# Substitutions in an antibody Fv designed against a YafQ family toxin

The target was a type II toxin-antitoxin system YafQ family toxin from Lactobacillales: MNKIRFTSAFKRDYKRYKKKHYPMTKIDKAICLIASEEIDILINQYRLHNLKGEWQGYKELHVDGDTLIIYIDQKGIVTLTRLGTHDQLF

The starting Fv, with VH and VL each numbered sequentially, was: VH: QVQLVQSGAEVKKPGSSVKVSCKASGGDFLFASIHWVRQAPGQGLEYLGYILIIILLANYNEKFKGRVTITADKSTSTAYMELSSLRSEDTAVYYCARSGDSPRDDGILYWGQGTMVTVSS VL: DVVMTQSPLSLPVTLGQPASISCRSSQSLEDGDGDNLLYWFQQRPGQSPRRLIYKASNRTSGVPDRFSGSGSGTDFTLKISRVEAEDVGVYYCMQGTKSPDTFGQGTKLEIK

The two are predicted to dock like this:
């Protein structure tokens, strides 16, 4: 199981989604899959991929069609960095 | 200010179970981990495991994995530790502890007052 | 499991004198970021533990500056520059780099 850290930005993003009554179980499930290193599920069902450019080294997954999680994994320490729509994050 | 308040002392018979609660106030409980540590009389600290609150995912010291269950309730900001099949050597003070809130300091920081669990026939 | 070995286990000290406690780990405590996940806790008689130092050398807010931590890899030290009466208690190192977290045996500091 990976150690999970949260940026201040991710915490604000998460609270924003909770406040607008998003089904938070979807986000929580994605986080659990990251923590449990379920890479095949993340690739096949969450479209996990590496980011480029200013986000070099970071990963992105799709919680659903509109909602993304951006994170970085550094030797078993996962930092959840952002949560939001493509337009909000890019 | 983060505070952790634990349930009261318990006296138990061998073979029974105990469930200790840890109610958190202050800080950001949702993004914290709650850790459980015990201390037998006159002895050192022994780590039992933790729960990451946001996803309710528990991780256990393998020494206790068959007997310890760690859970939490987000709505009441309360974590629980249940130890089953109690033996006399489980007599100890049981502490909950909480991670810090900073990205640079997410280790164990805040401690509950401890709960004495006595196992005797 | 990572074995944490403290030395000495008993430490009588004269008031106002320095004290030094060693903690050695069976494996390196450096994480993927290069941080040493080594913590120092103080437990005064009859009280819960209180964190003094995190990540080997960082003082927790509210801890007097007479407490300092140092070391990396497998060798770590807690120092008290001038021992005060309130420093009586048991001191534990703990590692958080490898699951499960593990503690040293404790060092009992007494005023002689």

All structures and binding outcomes here were predicted by computer, not measured.

1. The first substitution was VL Gly32 to Gln, in CDR-L1, where the glycine grazed target Gln74 and Lys75. In predicted binding, the variant underperformed the start, which remained the working design. The glutamine lay against Lys75 and hydrogen-bonded to its backbone, but VL Asp31 lost its salt bridge to target Arg5 and VH Asn59 its packing against target Met1. Those losses may have outweighed the gain.

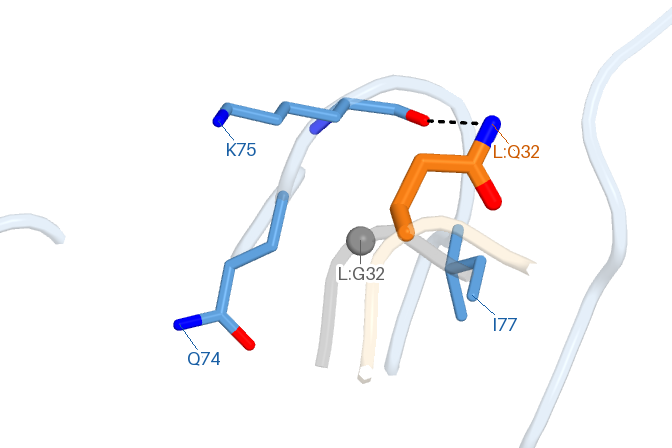
VL Gly32 (gray) to Gln (orange), with target Gln74, Lys75 and Ile77 in blue. Throughout, dashed lines are the polar contacts of just the one model drawn; the description keeps to bonds found in a majority of the models.

2. VH Asp28 to Asn changed a CDR-H1 residue that formed a salt bridge with target Lys15. The modelled complex seemed far more loosely bound. Asparagine only brushed the lysine, and the pose shifted. Since the two side chains are similar in size, the negative charge was probably what mattered.

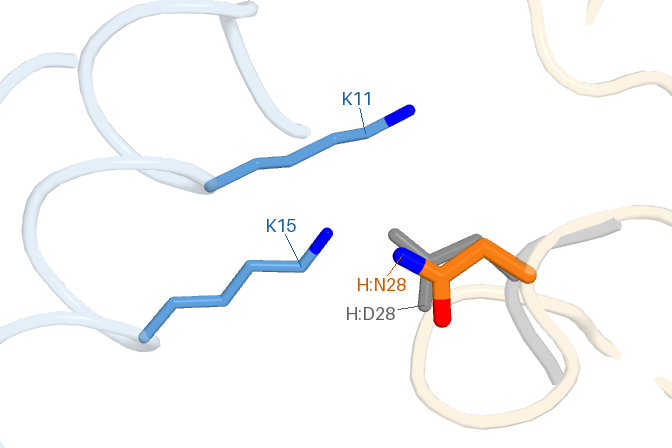
VH Asp28 to Asn, with target Lys11 and Lys15.

3. Next came VH Ile54 to Asn, in CDR-H2, where isoleucine rested on target Phe6 and Tyr14. The result was a looser predicted binder. Asparagine kept both contacts and added a hydrogen bond to Tyr14, which likely did not repay the cost of taking a polar amide out of water.

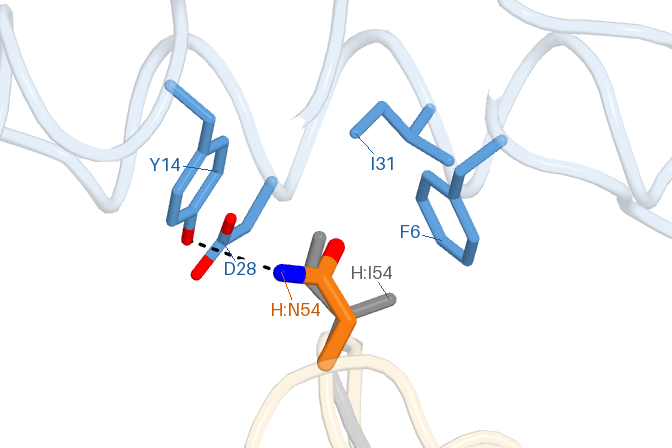
VH Ile54 to Asn, beside target Phe6 and Tyr14.

4. VH Asp106 to Pro replaced a CDR-H3 residue that packed against target Arg5 and formed a salt bridge with it. The prediction suggested better binding, and this became the working design. Proline kept only the packing, so the contacts did not explain the gain. Its ring may have steadied the loop in this design.

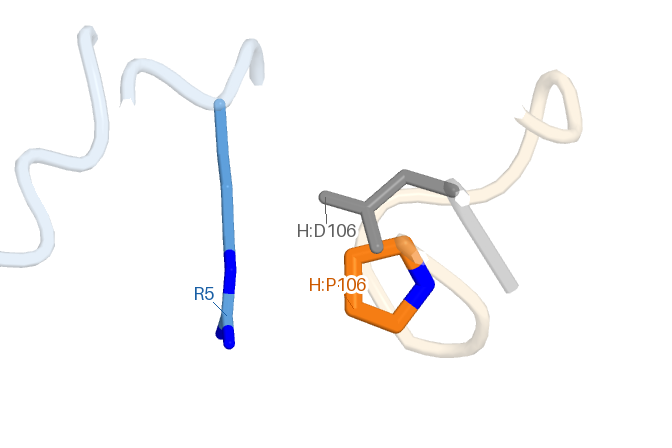
VH Asp106 to Pro, with target Arg5.

5. VH Leu52 to Ile altered a CDR-H2 side chain lying against target Ile4 and Phe6. Predicted binding stayed about level, and leucine was retained. Isoleucine touched target Met1 and Ile4, and VH Pro103 gained a backbone hydrogen bond to target Arg5. Meanwhile, VH Phe31 lost its packing against target Lys15 and VL Asp31 its salt bridge to Arg5. The changes plausibly cancelled out.

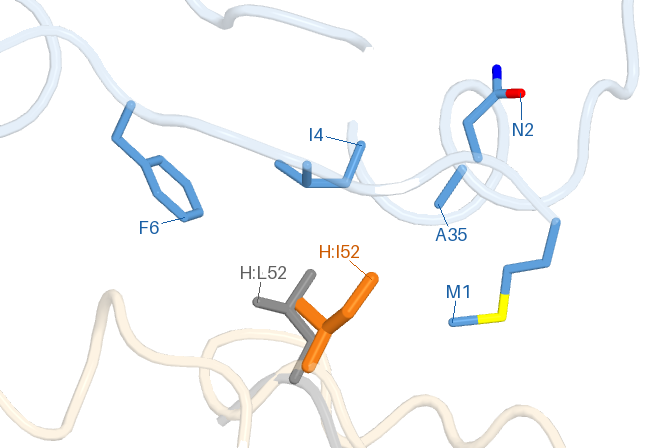
VH Leu52 to Ile, among target Met1, Ile4 and Phe6.

6. VL Ser99 to Asp added a charge in CDR-L3, where serine made glancing contact with target Met1 and Lys3. The variant's computed binding roughly paralleled that of the working design, and it was not adopted. Aspartate formed a salt bridge with Lys3, perhaps gaining only as much as it paid to shed water.

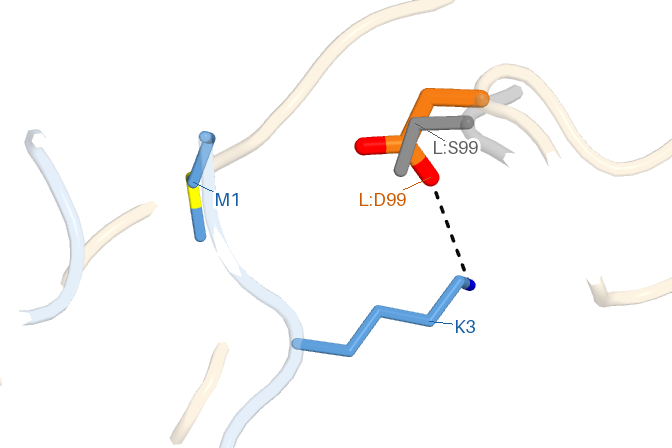
VL Ser99 to Asp, with target Met1 and Lys3.

7. This variant combined VH Phe31 to Gln, VH Asn59 to Ile and VL Asp33 to Thr. The phenylalanine had nestled among target Phe6, Lys11, Tyr14 and Lys15, the asparagine had skimmed target Met1, and the aspartate had hydrogen-bonded to target Gln74. The complex was predicted to be much more loosely bound. It could not be modelled reliably enough to read new contacts. Losing the aromatic ring was a plausible cause, but no substitution was tested alone.

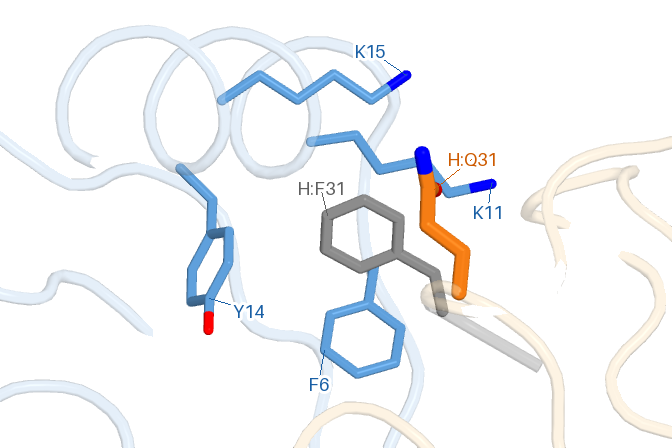
VH Phe31 to Gln, laid onto the earlier design's pose, with target Phe6, Lys11, Tyr14 and Lys15.

8. VH Ile55 to Leu was evaluated in CDR-H2, where isoleucine leaned on target helix residues Asp28, Ile31 and Cys32. It gave a far looser predicted binder. Leucine reached the same residues, but the pose moved. Isoleucine branches closer to the backbone, and that shape may have fitted the helix better.

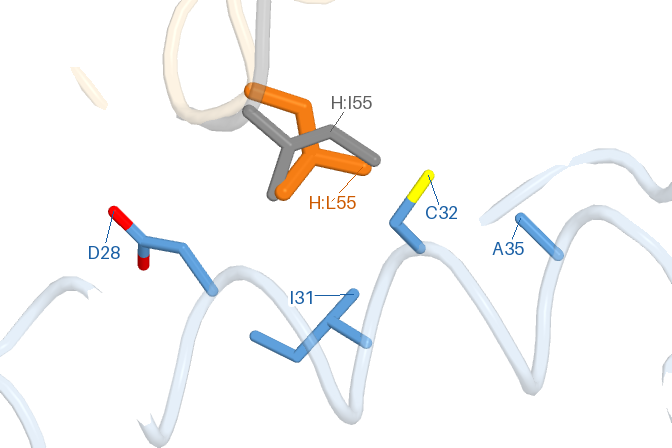
VH Ile55 to Leu, against target Asp28, Ile31 and Cys32.

9. VH Leu30 to Ile, VH Asp101 to Phe and VL Gly32 to Arg came together. The leucine had packed against target Tyr14, the aspartate had made a backbone hydrogen bond to target Lys11, and the glycine had grazed target Gln74 and Lys75. Modelling suggested poorer binding. The Fv took a different pose, with VH Ile30 on target Met1, VH Phe101 on target Cys32, and VL Arg32 against target Asp64 and salt-bridged to target Asp66. These contacts apparently did not make up for the original arrangement, and no single substitution could be blamed.

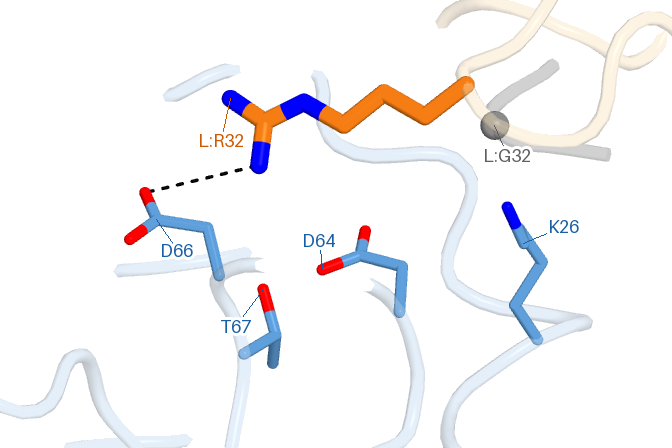
VL Gly32 to Arg, with the earlier binder laid onto this variant's pose, near target Asp64 and Asp66.

10. VH Leu30 to Tyr enlarged a CDR-H1 residue that sat against target Tyr14. Predicted binding went down. The tyrosine instead packed against target Lys18 and hydrogen-bonded to it, probably a poor trade for leucine's hydrophobic contact with the ring.

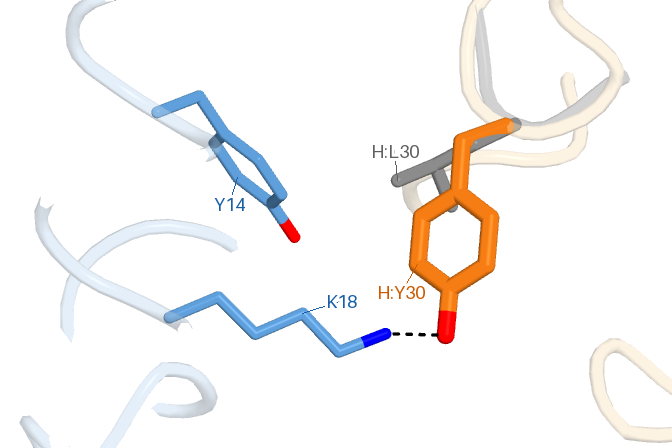
VH Leu30 to Tyr, with target Tyr14 and Lys18.

11. VH Leu52 to Met put an unbranched side chain where leucine met target Ile4 and Phe6. The variant fell short of the working design in predicted binding. Methionine held only Ile4. Isoleucine had also given up Phe6 but had picked up other contacts, so the trouble here may have been an uncompensated loss.

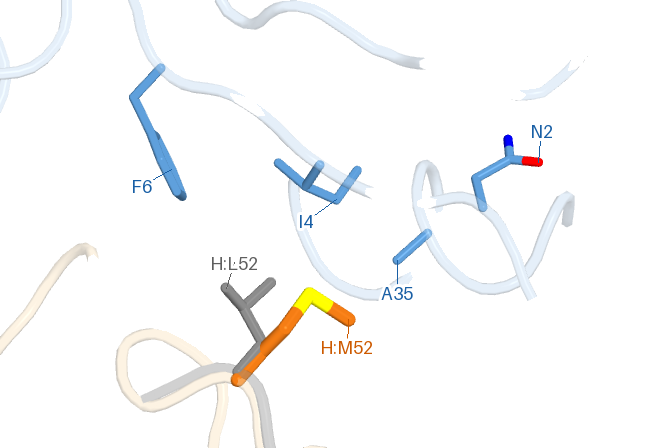
VH Leu52 to Met, near target Ile4 and Phe6.

12. VH Ile54 to Met was combined with VL Asp31 to Glu and VL Asp101 to Glu. The isoleucine had contacted target Phe6 and Tyr14, VL Asp31 had paired with target Arg5 and touched target Ile77, and VL Asp101 had paired with target Lys3. The modelled complex appeared far less tightly bound. Methionine kept both aromatic contacts and VL Glu31 still touched Ile77, but both salt bridges vanished, as did the hydrogen bond from VL Asp33 to target Gln74. The longer glutamates may have misplaced their charges, though their effect could not be separated from the methionine's.

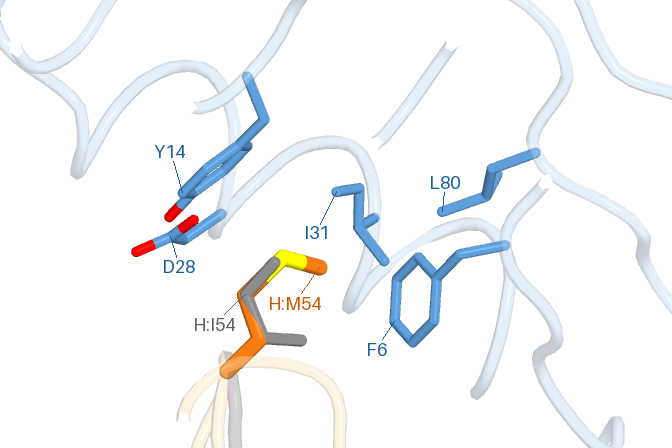
VH Ile54 to Met, with target Phe6, Tyr14 and Ile31.

13. VL Ser99 to Asn revisited the serine that lightly touched target Met1 and Lys3. The result was a tighter predicted binder, which became the working design. Asparagine hydrogen-bonded to the Met1 backbone and to Lys3, and also packed against that lysine. Given aspartate's level result, the advantage probably lay in an amide that can both donate and accept hydrogen bonds.

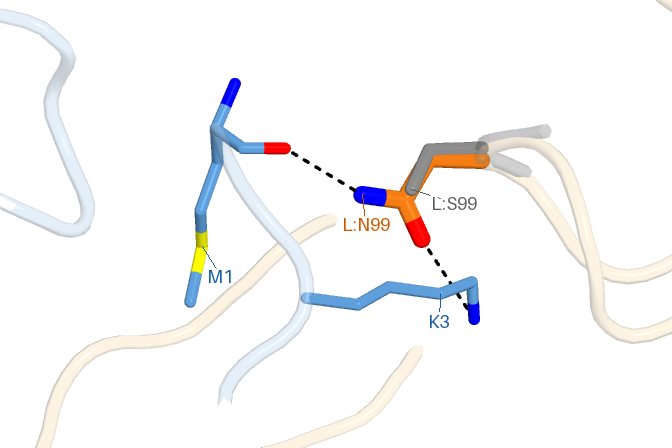
VL Ser99 to Asn, with target Met1 and Lys3.

14. This variant carried VH Ile54 to Leu, VH Pro103 to Glu and VL Thr97 to Phe. The isoleucine had rested on target Phe6 and Tyr14 and the proline on target Thr7, while the threonine had scarcely reached target Lys3 and Ile77. The calculation pointed to better binding, and all three were carried forward. VH Leu54 and Glu103 preserved the old packing, and the glutamate added hydrogen bonds to the backbone and side chain of target Ser8. VL Phe97 settled against target Lys75 and Ile77. VL Glu30 gained a backbone hydrogen bond to Lys75, while VL Asp33 lost its bond to target Gln74. The added contacts likely helped, but the credit belonged to the set.

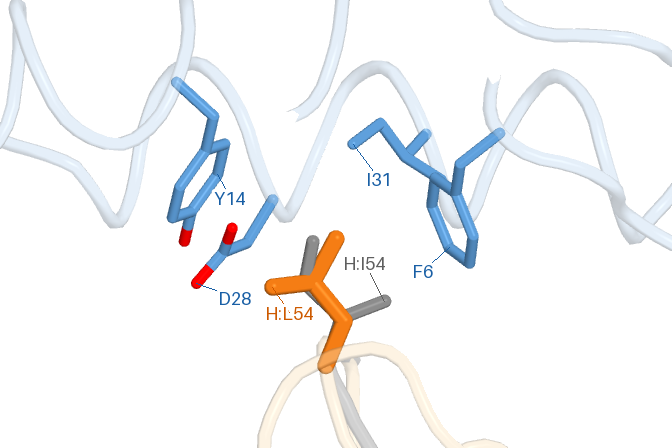
VH Ile54 to Leu, beside target Phe6 and Tyr14.

15. VH Leu52 to Ile was tried on this new background, where leucine still contacted target Ile4 and Phe6. Predicted binding held roughly steady, and leucine stayed. Isoleucine again exchanged Phe6 for target Met1, apparently an even trade.

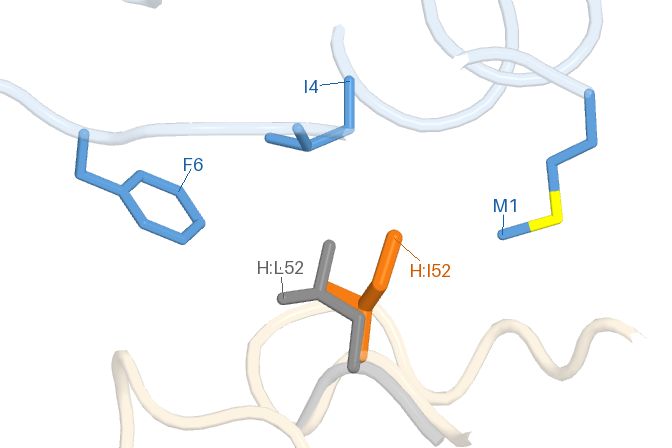
VH Leu52 to Ile, with target Met1, Ile4 and Phe6.

16. VH Pro106 to Asp restored the starting residue where proline lay against target Arg5. In predicted binding the variant about matched the working design, which was kept. The salt bridge returned in place of the packing. Proline's earlier advantage therefore seemed to depend on the rest of the design.

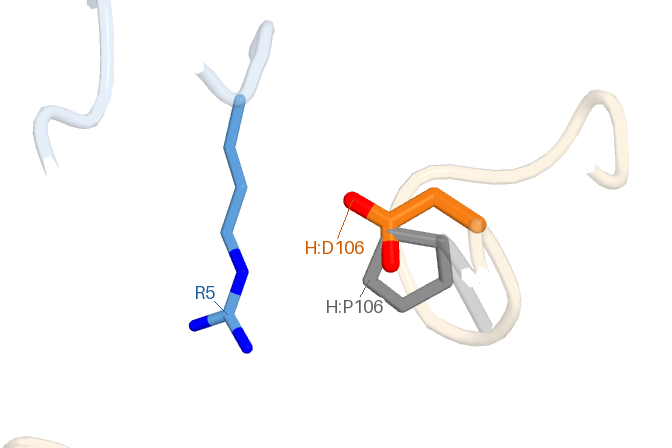
VH Pro106 to Asp, with target Arg5.

The best design overall was variant 14, predicted to bind far better than the start, with a confidently modelled interface. It carried VH Leu54, Glu103 and Pro106, and VL Phe97 and Asn99: VH: QVQLVQSGAEVKKPGSSVKVSCKASGGDFLFASIHWVRQAPGQGLEYLGYILILILLANYNEKFKGRVTITADKSTSTAYMELSSLRSEDTAVYYCARSGDSERDPGILYWGQGTMVTVSS VL: DVVMTQSPLSLPVTLGQPASISCRSSQSLEDGDGDNLLYWFQQRPGQSPRRLIYKASNRTSGVPDRFSGSGSGTDFTLKISRVEAEDVGVYYCMQGFKNPDTFGQGTKLEIK

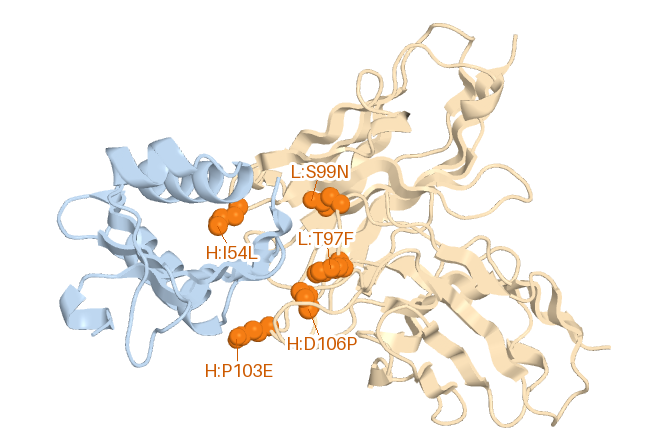
The final complex, with the target pale blue, the binder pale orange and side chains that differ from the start as orange spheres.

Against this target, the predictions favored a hydrophobic center, with VH Leu30, Phe31, Leu52 and Leu54 covering target Ile4, Phe6 and Tyr14, and VH Ile55 against the helix bearing target Ile31. Shape mattered unevenly: VH position 52 accepted leucine or isoleucine, whereas VH position 55 strongly preferred isoleucine.

Around that center, they favored aspartates at VH 28, VL 31 and VL 101, facing target Lys15, Arg5 and Lys3 respectively, and an amide at VL 99 for the target's N terminus. VH Glu103 and VL Phe97 were supported only as a group with VH Leu54, and either proline or aspartate served at VH 106 in the final background. The predictions argued against neutralizing VH Asp28, or placing asparagine at VH 54, methionine at VH 52, tyrosine at VH 30 or glutamine at VL 32. Less certainly, they also disfavored replacing VH Phe31 or lengthening the two VL aspartates.